# Side chains at the interface of a ParB minibinder

The target is ParB, a chromosome partitioning protein from Pseudomonadota. Its sequence here, possibly a single domain, is: MEIKGQLISSQRYLNEYVVLDKVKRFKVFIVDILHVTLRGKQYTLLVNGHHNFAVAKRLGIKPQYRTPKKLLKAFNSWSQSERETFIINNLTDSHLYDVNTGEVVQELMEPDFNNMSFQRNLTNGLKLYQQ

The site spans helices, strands and long loops, with hydrophobic, polar and charged side chains.

The starting binder has 89 residues: SSVLRRLDFEADSGRPMFITVQRARLDDLFDDDADDPTEAFLVSAYDPSDPGEPLLSILFSSTSSGAASEGFIDRLLARMRLHANALRR

Folding the sequences together gives this model.
């Protein structure tokens, strides 16, 4: 599985202790990605495994890219509008940025208002924690 | 209550609004062997006259308990306030 288009993410945070531990302990690094079209342009979204990606880069090792099966099934069942809402309105700790340059992808900054009923249904189904 | 923060404000249009930040879980979408935390924060903007239906929701994942610090939550609230001001209704 390969990168197609810009590699983007909405997570900038890394726990440095986790990175340092993984550098010492592992030689194979699984990174979860998703090929997506957003606002007419193809991207690869880094959806999980940001520590593995960072460690692999530090060690000069190519990651093993995969798409999570549950996410792929859900994604394939959605319309393009639902896919865009899911990705653009469900961020980690940053706007979507190009992983290689560090720069925010400007055309993806504004929230997607095209399917707000889908976003509400998705977020209403989440398990919410006390404290 | 799952609500970590609430911000009441008046939008630029004069519309009274409030925003909440709630802790949420993403386990249903990812494989159980993922190495990143699946903790999330649901940030929602409301019209006070209809608090059962958010006008806008944005989900932010967190990769550590440090992401729930005052600085991170304040940034989420500020970001949602900008988005809420963009609503055209």
């Amino acid at each position: 599985m390969e990168i197609k288009g810009q590699l983007i993410s909405s997570q900038r945070y890394l726990n440095e202790y986790v990175v340092l531990d993984k550098v010492k302990r592992f030689k194979v690094f699984i990174v979860d990605i998703l090929h997506v079209t957003l606002r007419g342009k193809q991207y690869t979204l880094l959806v999980n495994g940001h520590h593995n990606f960072a460690v692999a880069k530090r060690l000069g090792i190519k990651p093993q890219y995969r798409t999570p099966k549950k996410l792929l099934k859900a994604f394939n069942s959605w319309s393009q509008s639902e896919r865009e809402t899911f990705i653009i309105n469900n961020l980690t700790d940053s706007h979507l940025y190009d992983v290689n340059t560090g720069e925010v992808v400007q055309e993806l900054m504004e929230p997607d208002f095209n399917n707000m009923s889908f976003q509400r249904n998705l977020t209403n189904g989440l398990k919410l924690y006390q404290q | 209550s799952s609500v970590l923060r609430r911000l009441d404000f008046e939008a630029d249009s004069g519309r009274p609004m409030f925003i909440t930040v709630q802790r949420a879980r993403l386990d249903d979408l990812f494989d159980d062997d993922a190495d990143d935390p699946t903790e999330a924060f649901l940030v929602s903007a409301y019209d006070p006259s209809d608090p059962g239906e958010p006008l806008l929701s944005i989900l932010f994942s967190s990769t550590s308990s440090g992401a729930a610090s005052e600085g991170f939550i304040d940034r989420l609230l500020a970001r949602m306030r900008l988005h809420a001001n963009a609503l055209r209704r």

All structures and outcomes below come from a structural model, so they are plausible predictions that no experiment has checked. Each design is made from and compared with the working design, the best so far, and swaps carry forward only where stated.

## Strand 4, helix 2 and the loops

What does Leu59Asp do in the binder's strand 4? It is predicted to destabilize the complex. A hydrophobic side chain becomes a charged one that suits strands poorly, but neither version is placed reliably on ParB, so contacts cannot explain the result.

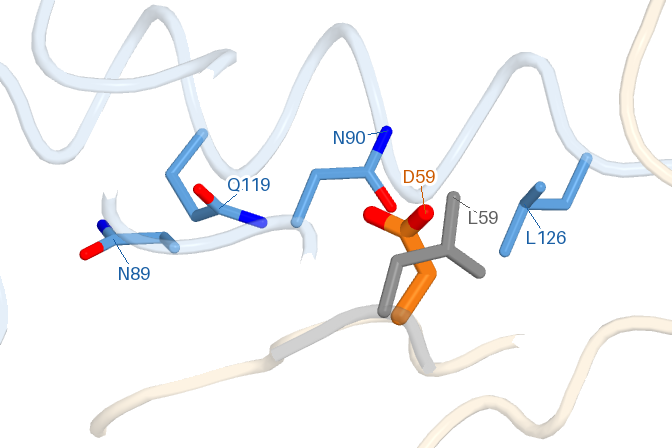
Leu59Asp, with the old side chain gray, the new one orange, and target Asn89, Asn90, Gln119 and Leu126 blue. Only one of the repeated predictions is pictured each time, with dashes for its possible hydrogen bonds; the text goes by what most predictions agree on, which may be fewer bonds.

How does Asp27Ala + Ser62Ala + Leu87His fare, changing strand 4 at position 62 and loops elsewhere? By the model, this design is less likely to bind. Again there is no dependable pose to interpret.

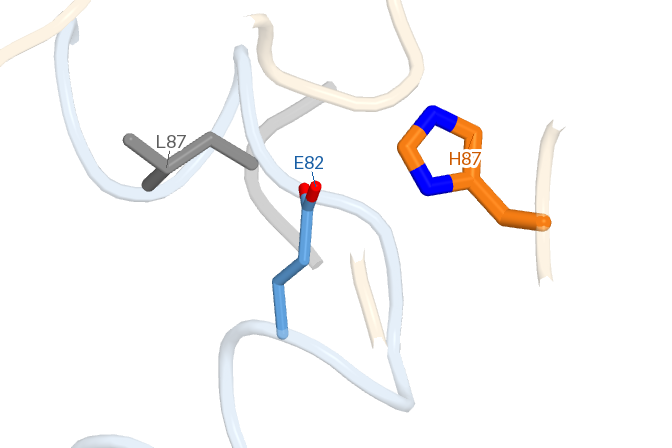
Leu87His with target Glu82, the old binder overlaid on the new pose.

What follows from Arg79Gln in helix 2? The swap is predicted to stabilize the complex. The binder now adopts a definite pose, with Gln79 grazing target Leu91 and His95, though such light contact hardly explains the gain. This becomes the working design.

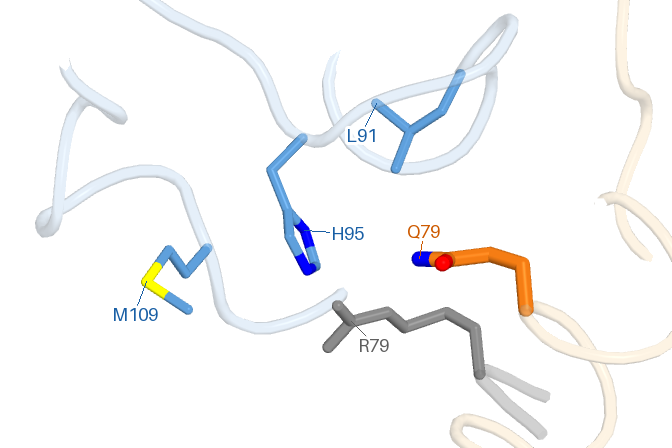
Arg79Gln with target Leu91, His95 and Met109.

What about Asp33Asn + Phe72Leu + Leu87Met? Binding becomes less likely, by the model, and the pose turns uncertain. In the binder's loops, Asp33 had a salt bridge and backbone hydrogen bond to target Arg66, and Leu87 lay against target Phe113. Phe72 in helix 2 brushed target Thr92. Losing the charge may matter, but no swap is isolated.

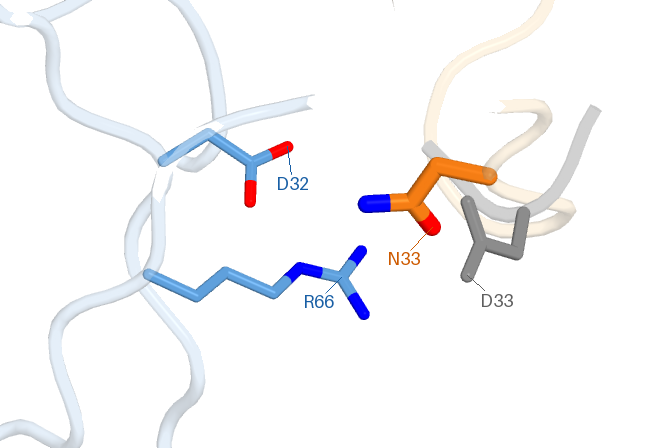
Asp33Asn overlaid on the earlier pose, with target Asp32 and Arg66.

## The strands and their surroundings

What is the effect of Leu42Tyr + Glu53Asp + Thr63Ser? Together they are predicted to destabilize the complex greatly, leaving no reliable pose. Leu42 in strand 3 rested on target Thr123, loop residue Glu53 paired with target Arg120, and Thr63 in strand 4 hydrogen-bonded to target Gln11. Tyrosine may crowd its neighbor, or the shorter aspartate may fall out of reach.

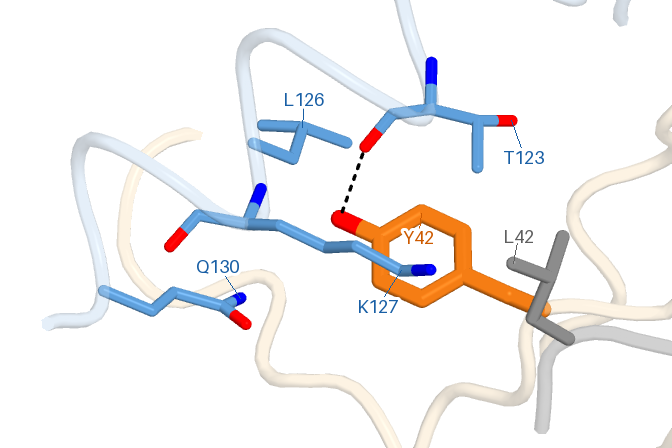
Leu42Tyr with target Thr123, Leu126, Lys127 and Gln130.

How does Leu59Gln compare in strand 4? The model makes it far less likely to bind and cannot place it firmly. Leu59 sat against target Leu126. Since both aspartate and neutral glutamine lose here, the position probably needs a hydrophobic side chain.

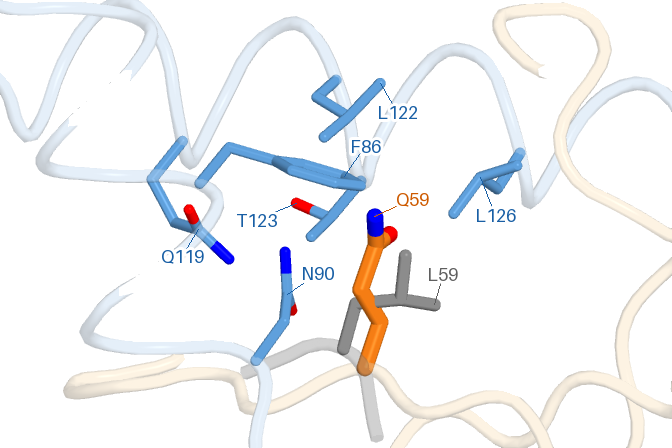
Leu59Gln overlaid on the earlier pose, with target Phe86, Leu122, Thr123 and Leu126.

What happens with Arg25Thr + Ser62Ala + Gln79Arg? This set is predicted to stabilize the complex greatly and becomes the working design. The restored Arg79 reaches from helix 2 to hydrogen-bond with the backbone of target Ile88 and lie along target Leu91. Ala62 settles against target Thr92, which serine only grazed. Loop position 25 trades packing against target Tyr129 for a light touch on Gln130, and some contacts disappear elsewhere, including binder Glu53's salt bridge.

No swap earns sole credit. Arg79 was in the start and Ser62Ala in a losing design, so their value seems to depend on context.

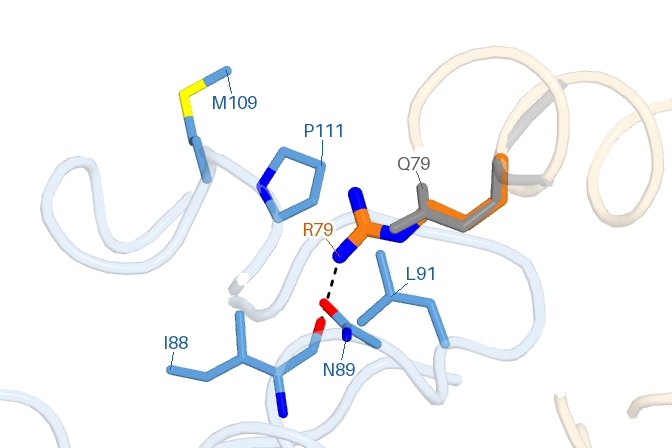
Gln79Arg with target Ile88, Leu91 and Pro111, the old binder overlaid on the new pose.

Does Leu55Phe in strand 4 make a difference? It is predicted to destabilize the complex. Leucine skimmed target Arg120, whereas the ring finds no steady partner. Binder Phe30 gains packing, but hydrogen bonds from binder Ser61 to target Asn90 and binder Ser65 to target Gln11 are lost, perhaps at greater cost.

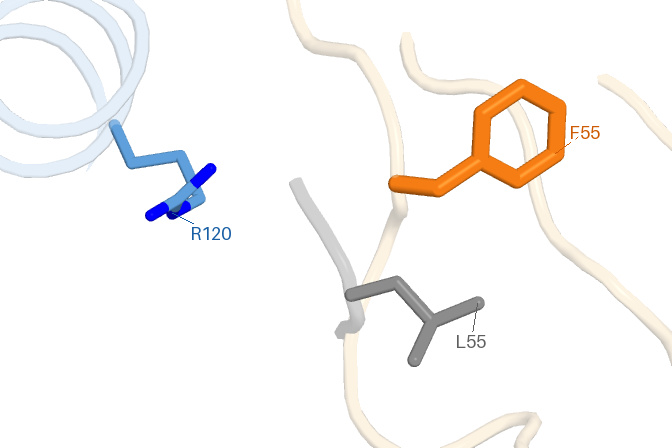
Leu55Phe with target Arg120.

## The acidic loop

What does Asp36His do in this binder loop? The design is far less likely to bind, by the model. Asp36's backbone hydrogen bond to target Asn48 fades to a glancing contact. The pose shifts, and binder Asp35 loses its salt bridge to target Lys22, suggesting that Asp36 helps position the whole loop.

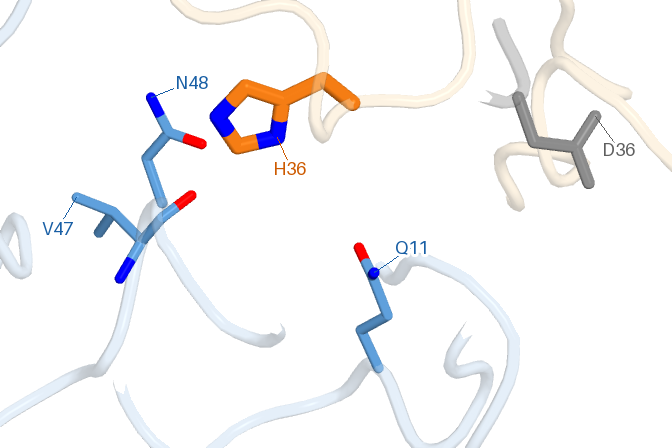
Asp36His with target Gln11, Val47 and Asn48, the old binder overlaid on the new pose.

And Asp35Ala next door? The prediction is a less stable complex. Alanine makes a backbone hydrogen bond to target Asn48 in a shifted pose, but it cannot pair with the positive charge of target Lys22 as aspartate did, a likely reason for the loss.

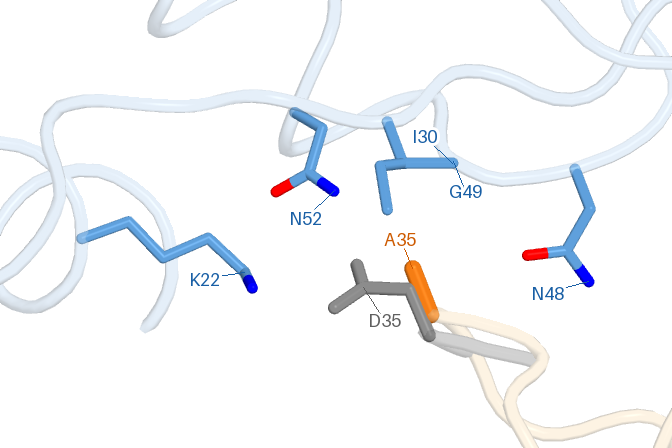
Asp35Ala with target Lys22, Asn48 and Asn52.

## Around strand 4 and the helices

How does Thr63Leu + Gly66Trp + Ala86Trp fare, across strand 4 and both helices? By the model, it is less likely to bind. All three larger side chains find packing: Leu63 and Trp66 around target Tyr13, and Trp86 around target Phe113. However, Thr63's hydrogen bond to target Gln11 goes, the pose shifts, and binder Ser61 loses its bonds to target Asn90. The added bulk may displace more useful contacts.

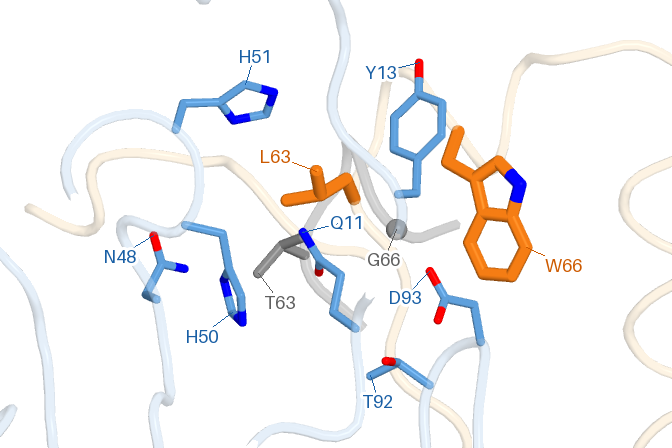
Thr63Leu + Gly66Trp with target Gln11, Tyr13, His51 and Asp93.

What comes of Pro54Trp in the loop before strand 4? It is predicted to destabilize the complex. Proline had no steady target contact, and tryptophan only brushes target Arg120. The binder moves, and its Ser61 and Ser65 lose hydrogen bonds, so proline's rigidity may have helped indirectly.

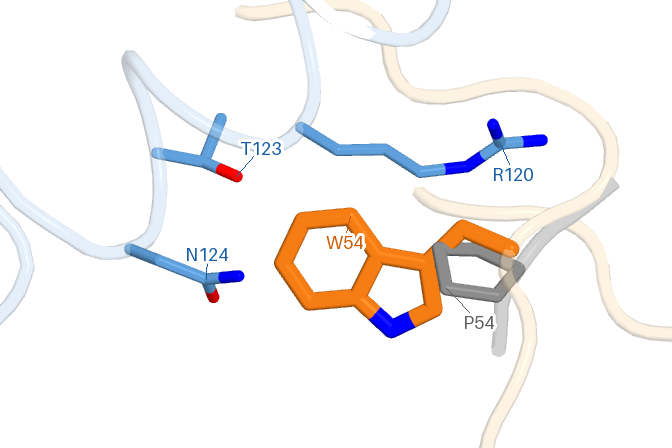
Pro54Trp with target Arg120, Thr123 and Asn124, the old binder overlaid on the new pose.

What if strand 4 takes Leu55Glu + Ile58Gln + Leu59Asn? Binding is far less likely, by the model, and no clear pose remains. Leu55 barely met target Arg120, but Ile58 and Leu59 packed against target Gln119 and Leu126, respectively. The result fits the earlier polar swaps at 59, although the blame cannot be divided.

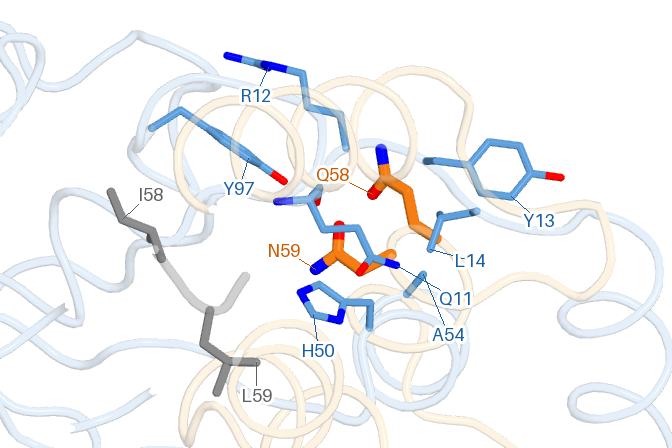
Ile58Gln + Leu59Asn overlaid on the earlier pose, with target Gln11, Tyr13, Leu14 and His50.

## Along the acidic loop

What does Asp33Tyr change? The complex is predicted to be less stable. Aspartate lightly touched target Arg66, while tyrosine leans on target Asn48. Nearby, binder Asp31 loses hydrogen bonds to the backbone of target Lys69 and Lys70, which may outweigh the new packing.

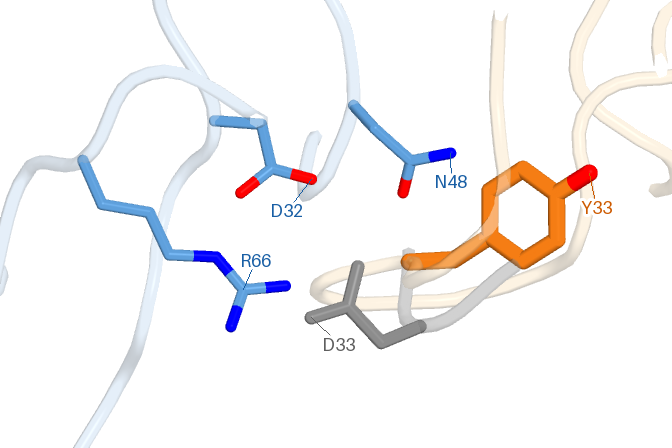
Asp33Tyr with target Asp32, Asn48 and Arg66, the old binder overlaid on the new pose.

How does the loop respond to Asp36Leu? This swap is predicted to destabilize the complex severely. As with histidine, the backbone hydrogen bond to target Asn48 disappears, the pose shifts and binder Asp31 loses contacts. Even a backbone bond may depend on the side chain that shapes the loop.

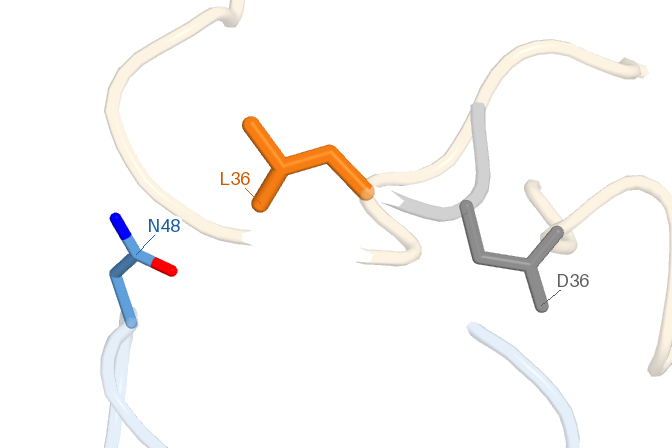
Asp36Leu with target Asn48, the old binder overlaid on the new pose.

What about Leu26Met, at an earlier loop position? By the model, the design is far less likely to bind and has no settled pose. Leu26 nestled against target Leu126. Methionine is also hydrophobic, so leucine's branched shape may be what counts.

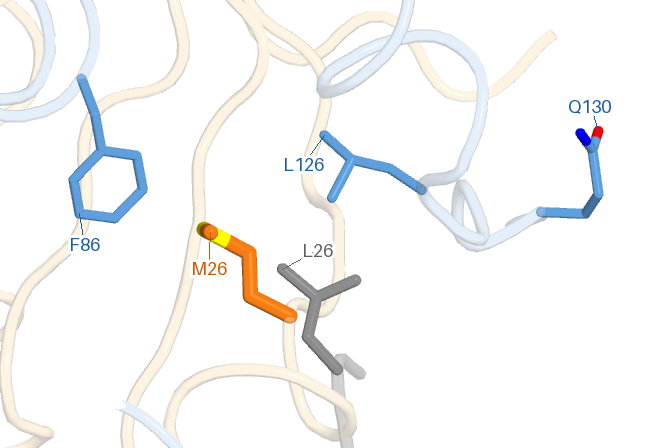
Leu26Met with target Phe86, Leu126 and Gln130.

## Along strand 4

What does Leu55Glu do alone? It is predicted to destabilize the complex. Despite its opposite charge, glutamate makes no steady contact with target Arg120, which leucine grazed. Binder Glu53 pairs with that arginine, while binder Ser65, Arg75 and His83 lose contacts. The local change does not readily explain these distant losses.

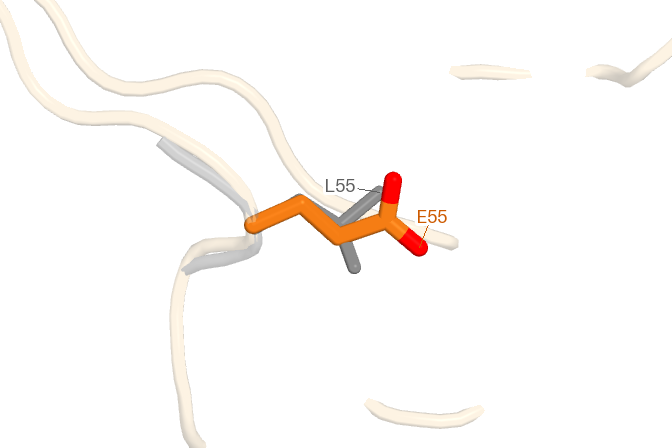
Leu55Glu, the old binder overlaid on the new pose, with no target residue near enough to draw.

What does Ser61Trp do? It is predicted to stabilize the complex and joins the working design. The side-chain hydrogen bond to target Asn90 goes, but the backbone one stays, and the indole packs against target Leu71, Phe75 and Phe86. Covering this hydrophobic patch probably repays the lost bond. Binder Leu29 also moves from target Phe86 to Lys70 and Leu71.

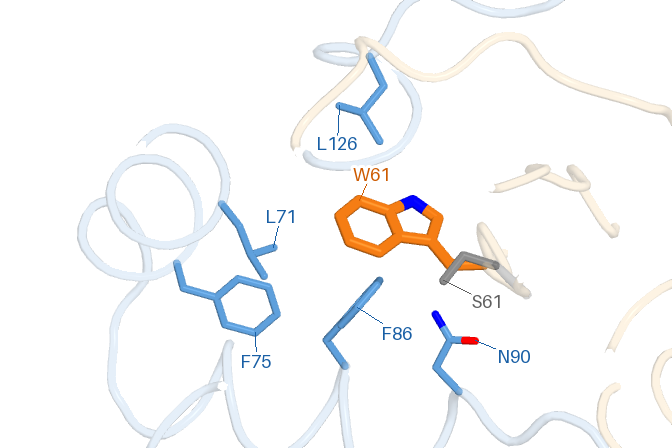
Ser61Trp with target Leu71, Phe75, Phe86, Asn90 and Leu126.

## The whole interface

The best design overall carries Arg25Thr + Ser61Trp + Ser62Ala and is, by the model, far more likely to bind than the start, with a confidently predicted interface.

Its sequence is: SSVLRRLDFEADSGRPMFITVQRATLDDLFDDDADDPTEAFLVSAYDPSDPGEPLLSILFWATSSGAASEGFIDRLLARMRLHANALRR

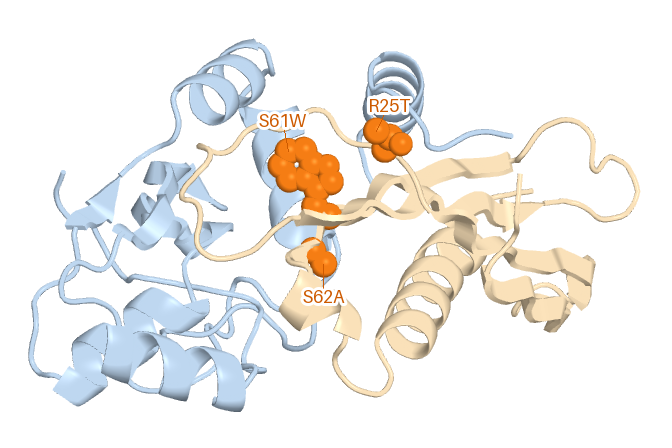
The final complex, with the target pale blue, the binder pale orange and side chains that differ from the start as orange spheres.

The predictions favor a hydrophobic center: tryptophan at binder position 61 against target Leu71, Phe75 and Phe86, and leucines at 26 and 59 against target Leu126. They also favor aspartates in the binder's loop, with Asp33 pairing with target Arg66, Asp35 with target Lys22, and Asp36 bonding through its backbone to target Asn48. Hydrogen bonds from binder Thr63 and Ser65 to target Gln11, and from binder Arg79 to target Ile88, round out the modelled interface, though their separate value is less certain.

The predictions argue against polar residues at binder position 59, methionine at 26, replacing those loop aspartates, and the bulky or charged swaps tried at 54 and 55. Extra size appears useful where it meets a hydrophobic patch and preserves the backbone hydrogen bond to target Asn90.